Engineer: Which surface of the target does the binder cover?

Analyst: The target is a thioredoxin from Hyphomicrobiales, and the antibody Fv covers the loop and helix at its redox motif, plus neighbouring loops. All structures and outcomes here are model predictions, untested by experiment.

Engineer: The target sequence is MTEKRRVVCPNCDSINAVPTDRPAEAAKCGRCHAKLFQGFPIDLSSERLERHVANSDIPIVVDFWAPWCGPCRAMGPIYAQTTKSIEPRVRFAKVNVDENPQAAARYSIQGIPALVAFREGKVVARQAGLTDAQALRGWVERLAA

The starting Fv is VH: QVQLKESGPGLVAPSQSLSITCTVSGFSVASNAVNWVRQPPGKGLEWLGMIAGYGGLLYNSALKSRLSISKDNSKSQVFLKMNSLHTDDTARYYCARATDKGLEYWGQGTTLTVSS VL: DIQMTQSPASLSASVGETVTITCRASGNILKSLAWYQQKQGKSPQLLVYYADRLNDGVPSRFSGSGSGTQYSLKINSLQPEDFGSYYCQHDWTDEWTFGGGTKLEIK

Co-folded model of the target and the binder:
């Protein structure tokens, strides 16, 4: 019997059962046929974030950011590179706090950039401020373990 | 078309309080950051602070004890309040919208004179 | 906090000359720096962002450069409309500090 885990589609938010005994990099959504892991962070709204958090069996890391934030802009490439190296073990998402003030309020985002990690629908870790590539990777690897 | 316009009292006495309003159009203050900048006569630009669309605040640390920035999303207005005015606070006061490029859109500014 | 030291404070040059204005940050700002032009009696206008990118509508005779703590604005073939004051600003920390400014006057 093959163990499966729920992965929320980055395109249509459908829940997909992905076998744990196969590489997930090529897995596609059963509803919309998009790749489930595209190698870059996905942009989520407040509403979509809650759907992904509630229905994901893999950890989710969220970068809370805004375009006017200098350190947020510097984090972007670091976050994208980390996504490439760690997917499909972790879902990487970004939330623009100015477009999604409800998400910022819900997770008590006071300053940006801010990282919040989720597992089994719950916040399990936070990181405030800019981090370098090595520190970010280490932080995310501990979540994926 | 993005526009910002500052309005304020023009002349105030020392030790009084200032309130300047930035009224905007062409963008939403509910999802965009607005900054305050002042310029004393014949001098350079001094950043005062900002309010983000989500409500986050940043302040010039030297002035923070006297400054308060707030907004009313439904009126498309951002407010600068400054207490305990000095003659050194005489300046032209600007509001500006911040984007990923910096302070991309500026108002015309309004002059405040603090006269003893 | 990060201080911005801009030089020179004033500069006289003739039409057609090339001028360079510098801005030094007290710490690494990772190119999170913008340049503004302010003509007399007018609001500032964004010229350059992210140290070396021209804002829309800015003539190609303007260029920005630099990294780390050292940044420059260069104006090639100076035109009469380039008179005014120039300011750098960083947005790297929680204080978005301006440089002291450079007044550019015609010789």
């Amino acid at each position: 019997m093959t163990e499966k885990r729920r992965v929320v589609c980055p395109n249509c938010d459908s829940i997909n059962a992905v076998p744990t005994d196969r590489p997930a990099e090529a897995a596609k959504c059963g509803r919309c046929h998009a790749k489930l892991f595209q190698g870059f962070p996905i942009d989520l709204s407040s509403e979509r974030l809650e759907r992904h958090v509630a229905n994901s069996d893999i950890p989710i890391v969220v970068d809370f950011w805004a375009p006017w934030c200098g350190p947020c802009r510097a984090m972007g490439p670091i976050y994208a590179q980390t996504t490439k190296s760690i997917e499909p073990r972790v879902r990487f998402a970004k939330v623009n706090v100015d477009e999604n003030p409800q998400a910022a309020a819900r997770y008590s985002i006071q300053g940006i950039p801010a990282l919040v990690a989720f597992r089994e629908g719950k916040v399990v870790a936070r990181q405030a401020g800019l981090t370098d590539a090595q520190a970010l990777r280490g932080w995310v690897e501990r979540l994926a373990a | 078309q993005v526009q910002l316009k500052e309005s304020g009292p023009g002349l105030v006495a020392p030790s009084q309080s200032l309130s300047i309003t930035c009224t905007v159009s062409g963008f939403s203050v509910a999802s965009n950051a607005v900054n305050w900048v002042r310029q004393p006569p014949g001098k350079g630009l001094e950043w005062l602070g900002m309010i983000a669309g989500y409500g986050g605040l940043l302040y010039n640390s030297a002035l923070k004890s006297r400054l308060s920035i707030s907004k009313d999303n439904s009126k498309s207005q951002v407010f600068l309040k400054m207490n305990s005015l000095h003659t050194d606070d005489t300046a032209r006061y600007y509001c500006a919208r911040a984007t990923d490029k910096g302070l991309e859109y500026w108002g015309q500014g309004t002059t405040l004179t603090v006269s003893s | 906090d990060i201080q911005m030291t801009q030089s020179p404070a004033s500069l006289s040059a003739s039409v057609g000359e090339t001028v360079t204005i510098t801005c030094r940050a007290s710490g690494n700002i990772l190119k999170s720096l913008a340049w503004y032009q302010q003509k007399q009696g007018k609001s500032p206008q964004l010229l350059v962002y992210y140290a070396d990118r021209l804002n829309d509508g800015v003539p190609s005779r303007f260029s920005g450069s630099g990294s780390g703590t050292q940044y420059s604005l260069k104006i090639n073939s100076l035109q009469p409309e380039d008179f005014g004051s120039y300011y750098c600003q960083h947005d790297w920390t929680d204080e978005w500090t301006f440089g002291g400014g450079t007044k550019l006057e015609i010789k």

Numbering runs sequentially along each chain, not by an antibody scheme. Binder residues are marked heavy or light, and unmarked ones are the target's. What does heavy T99->A do?

Analyst: Heavy T99, in CDR-H3, only grazes P67, W68 and R73. Against the starting design, computed binding goes down sharply. Alanine grazes the same residues, so the contacts don't explain it. Threonine may help shape the loop.

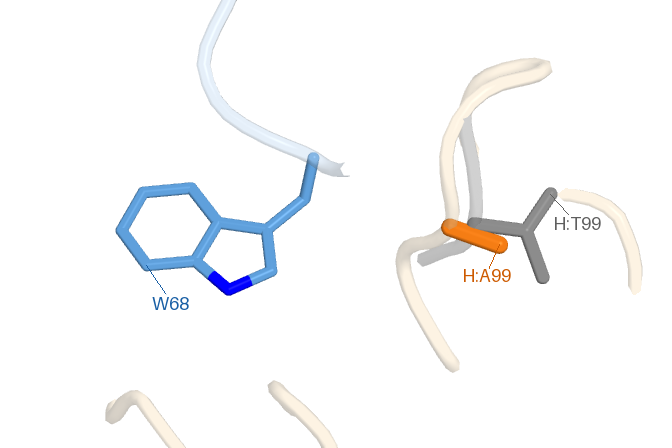
Heavy T99->A near W68, with the old side chain gray, the new one orange and target residues blue. Only one of the repeated predictions is pictured each time, with dashes for its possible hydrogen bonds; only those that persist from model to model count as bonds in the text.

Engineer: And heavy Y54->Q + heavy D100->E?

Analyst: Heavy Y54, in CDR-H2, lies against W68, V97, D98 and P101. Its backbone hydrogen-bonds to D98, and its hydroxyl to the backbone of Q110. Heavy D100, in CDR-H3, rests on P67. The mutant scores far below the start, with no reliable placement on the target. Losing the ring from a largely nonpolar patch is a plausible cause, but the mutations come together.

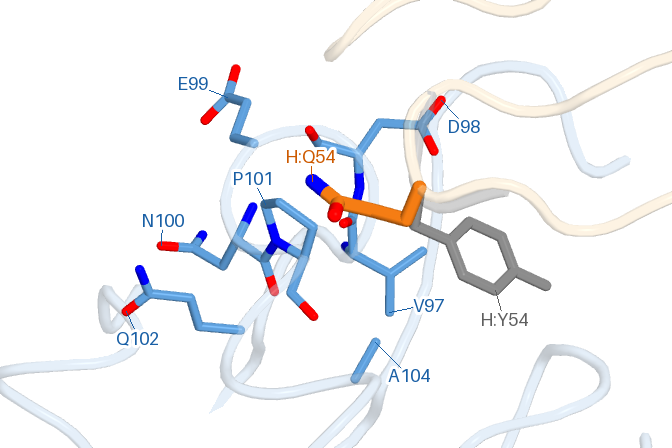
Heavy Y54->Q, laid onto the earlier design's pose, near V97, D98 and P101.

Engineer: What about heavy Y54->F + light W96->F?

Analyst: This removes the hydroxyl that reaches Q110 and shrinks the CDR-L3 ring that meets W68. Predicted affinity rises, and the mutant becomes the running best. Heavy F54 keeps V97, D98 and P101, including the backbone bond, but gives up W68 and Q110. Light F96 still meets W68, and light D91 gains a backbone hydrogen bond with G70. Smaller rings may let the Fv settle better, though neither mutation can be credited alone.

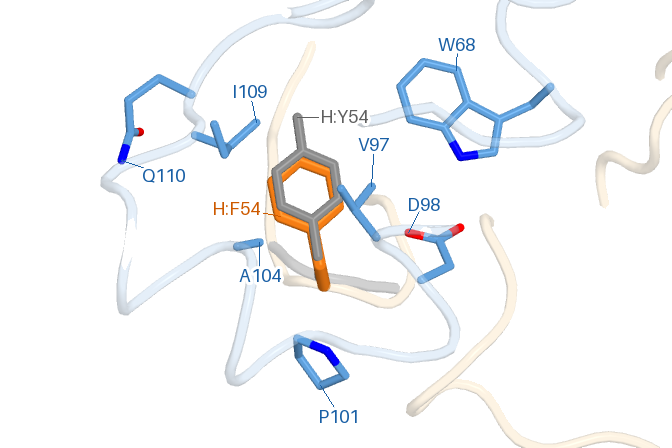
Heavy Y54->F among W68, V97, D98, P101 and Q110.

Engineer: On that background, heavy G56->L?

Analyst: Heavy G56, in CDR-H2, has no side chain and no steady target contact. The predicted effect is positive, so leucine joins the running best. It packs against W68, probably covering more of that large nonpolar ring.

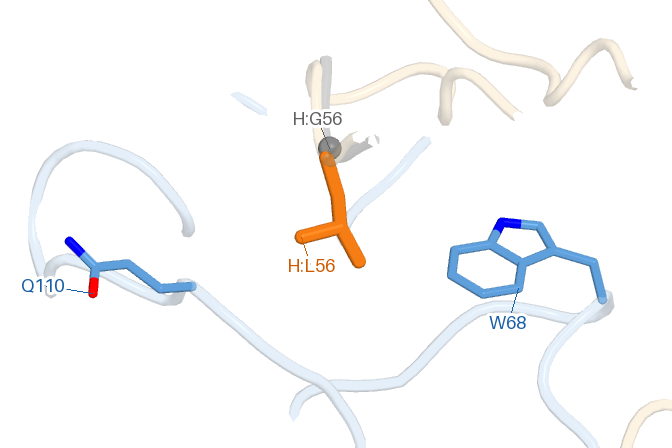
Heavy G56->L beside W68 and Q110.

Engineer: How does light L30->M fare?

Analyst: Light L30, in CDR-L1, makes no lasting contact with the target. Computed binding is essentially unchanged, and leucine stays. Methionine makes none either, so the swap seems to fall outside the interface.

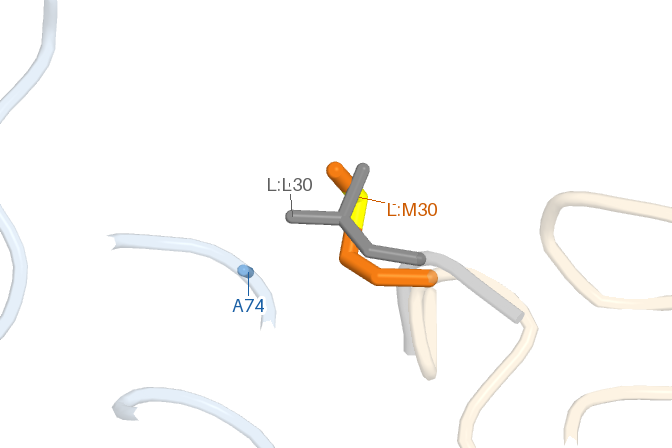
Light L30->M, shown with A74.

Engineer: And heavy D100->E by itself?

Analyst: The aspartate rests on P67. The mutant scores level with the running best and isn't kept. Glutamate keeps both the charge and the contact. That points to heavy Y54->Q as the trouble in the earlier pair, although the background now differs.

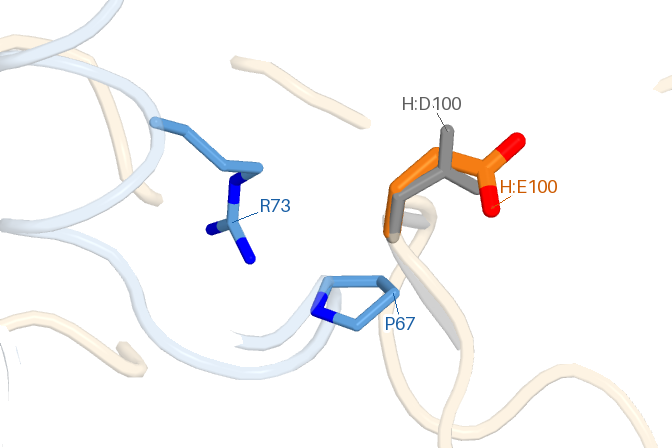
Heavy D100->E near P67 and R73.

Engineer: What happens with heavy F54->M + heavy L56->V?

Analyst: In the running best, heavy F54 lies against V97, D98, P101 and A104, while heavy L56 covers W68. The result is a large predicted loss. Methionine keeps the backbone bond to D98 but packs only on V97, and valine hardly reaches W68. Light F96 also loses W68, and a new contact between heavy S31 and E99 doesn't compensate. Both replacements are nonpolar, which suggests that shape and reach matter too.

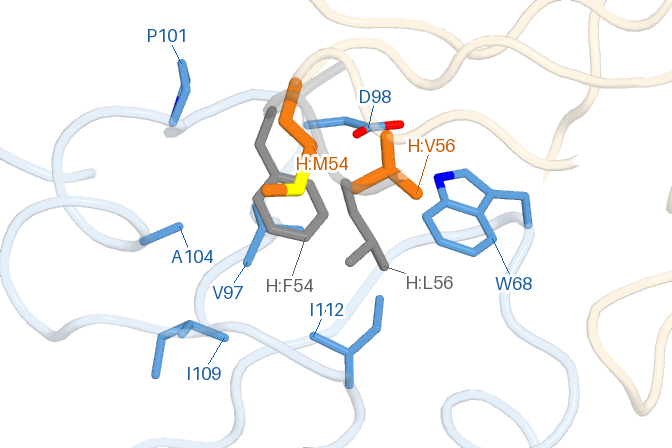
Heavy F54->M + heavy L56->V near W68, V97, D98, P101 and A104.

Engineer: What does heavy M50->Q do?

Analyst: Heavy M50, in CDR-H2, also sits against W68. Predicted affinity holds about steady, and methionine stays. Glutamine still packs on W68, though heavy L56 loses its contact there. The position seems to tolerate a polar side chain of similar length.

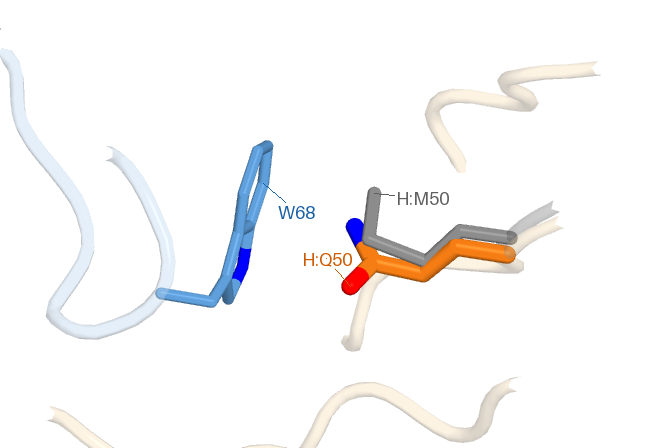
Heavy M50->Q beside W68.

Engineer: And heavy G53->P + heavy L56->V?

Analyst: Heavy G53, in CDR-H2, hydrogen-bonds to D98 through its backbone, and heavy L56 contacts W68. Computed binding goes down steeply, and no dependable pose emerges. Proline has no amide hydrogen to donate and restricts the backbone, so it could disrupt this turn. The shorter valine may contribute as well.

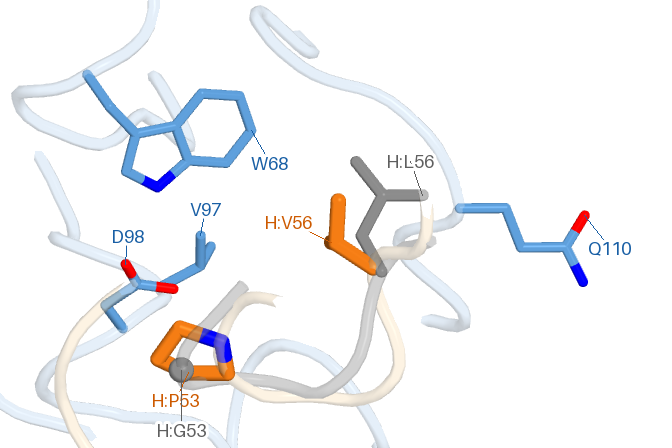
Heavy G53->P + heavy L56->V, laid onto the earlier design's pose, near W68, V97, D98 and Q110.

Engineer: How about heavy A33->Y + light S32->T?

Analyst: Heavy A33, in CDR-H1, sits against W68, while light S32, in CDR-L1, just brushes G70 and R73. The predicted effect is strongly negative, and the complex has no trustworthy arrangement. Tyrosine may crowd the space that W68 occupies, but its effect can't be separated from the threonine's.

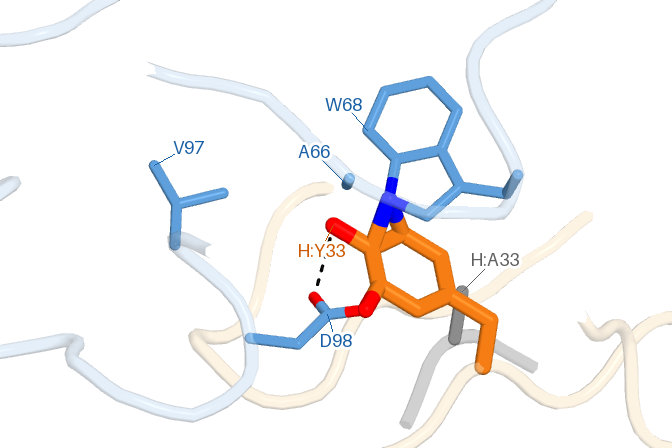
Heavy A33->Y with A66, W68, V97 and D98.

Engineer: What about light D91->S?

Analyst: Light D91, in CDR-L3, forms a salt bridge with R73 and a backbone bond with G70. Predicted affinity falls. Serine keeps the backbone bond and hydrogen-bonds to R73, and light Y50 now leans on that arginine too. These neutral contacts apparently don't make up for the charge pair.

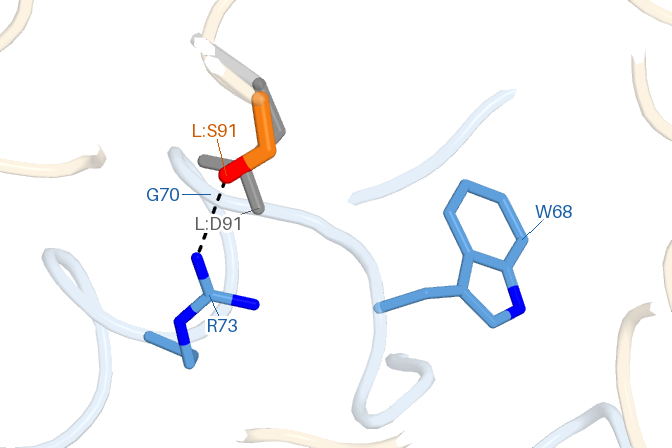
Light D91->S near W68, G70 and R73.

Engineer: And light S32->K?

Analyst: The serine only skims G70 and R73. This mutant scores below the running best. Lysine packs against G70, R73 and A74, so there is more contact, but it puts a positive charge beside the arginine. Repulsion or crowding likely outweighs the added packing.

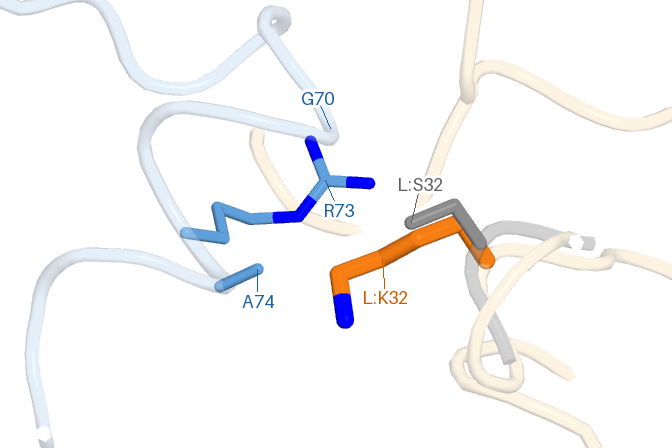
Light S32->K beside G70, R73 and A74.

Engineer: What comes of heavy G53->I + light F96->D?

Analyst: The glycine's backbone bonds to D98, and the phenylalanine meets W68. There is a large predicted loss, with no settled binding position. A branched side chain may not fit the turn, and aspartate puts a charge where a ring lay against tryptophan. Either could be responsible.

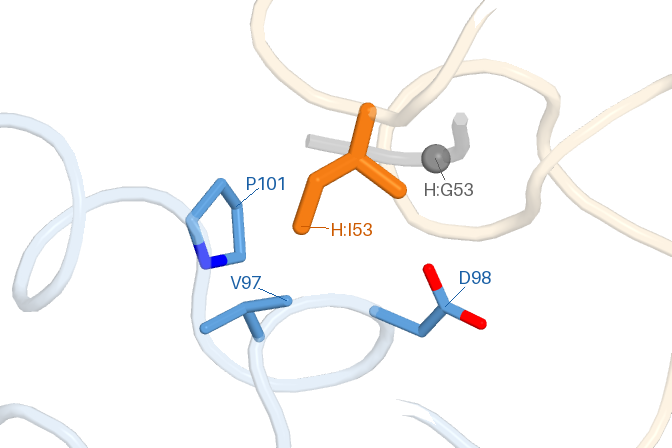
Heavy G53->I near V97, D98 and P101.

Engineer: And heavy D100->Y + light R53->S?

Analyst: Heavy D100 rests on P67, while light R53, in CDR-L2, has no steady target contact. The predicted effect is about neutral, and neither mutation is carried forward. Tyrosine still rests on P67, and serine makes no steady contact. Together with the glutamate result, this suggests heavy 100 needs neither a particular size nor a charge.

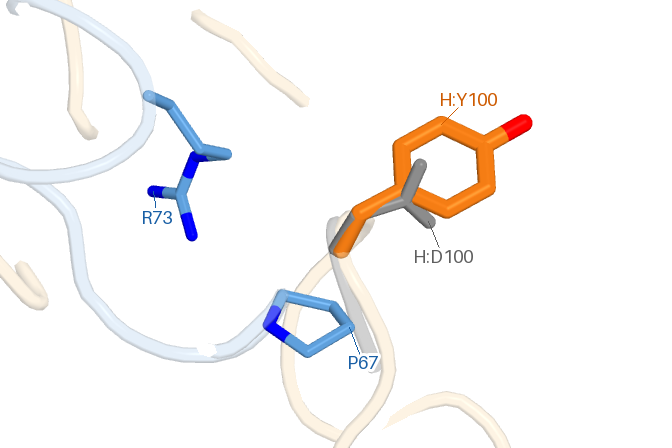
Heavy D100->Y near P67 and R73.

Engineer: What does heavy F54->R + light W92->L do?

Analyst: Heavy F54 covers V97, D98, P101 and A104, and light W92, in CDR-L3, lies over G70, P71 and A74. Computed binding goes down a long way, leaving no credible pose. Removing a ring from each of these largely nonpolar patches probably costs too much packing, though the share of each is unknown.

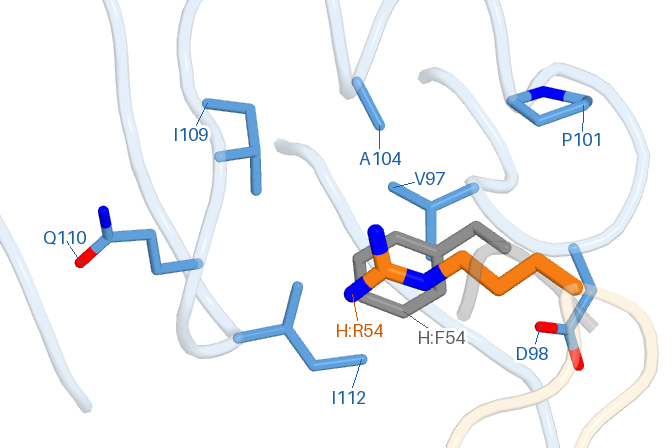
Heavy F54->R near V97, D98, P101 and A104.

Engineer: Which design is best overall?

Analyst: The one carrying heavy Y54->F + heavy G56->L + light W96->F. It scores far above the start, and its interface is predicted with confidence.

Its sequence is VH: QVQLKESGPGLVAPSQSLSITCTVSGFSVASNAVNWVRQPPGKGLEWLGMIAGFGLLLYNSALKSRLSISKDNSKSQVFLKMNSLHTDDTARYYCARATDKGLEYWGQGTTLTVSS VL: DIQMTQSPASLSASVGETVTITCRASGNILKSLAWYQQKQGKSPQLLVYYADRLNDGVPSRFSGSGSGTQYSLKINSLQPEDFGSYYCQHDWTDEFTFGGGTKLEIK

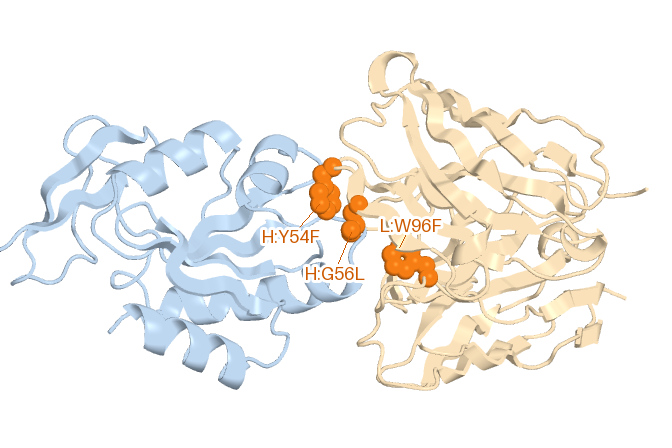
The whole final complex, with the target pale blue, the binder pale orange and side chains that differ from the start as orange spheres.

Engineer: So what does this target want from a binder?

Analyst: The predictions favor a close, mostly nonpolar enclosure for W68: small alanines at heavy 33 and 52, methionine or glutamine at heavy 50, leucine at heavy 56 and phenylalanine at light 96. They favor phenylalanine at heavy 54 against V97, P101 and A104, and tryptophan at light 92 over G70, P71 and A74. Glycine at heavy 53 and the heavy 54 backbone bond to D98, while aspartate at light 91 pairs with R73. Heavy 99 prefers threonine to alanine, whereas heavy 100 and light 30 look permissive.

They disfavor losing that salt bridge or placing lysine beside R73. They also disfavor bulk at heavy 33, replacing heavy G53, shortening heavy L56, and removing the rings at heavy 54, light 92 or light 96, although those warnings rest on paired mutations and are less certain for any single position.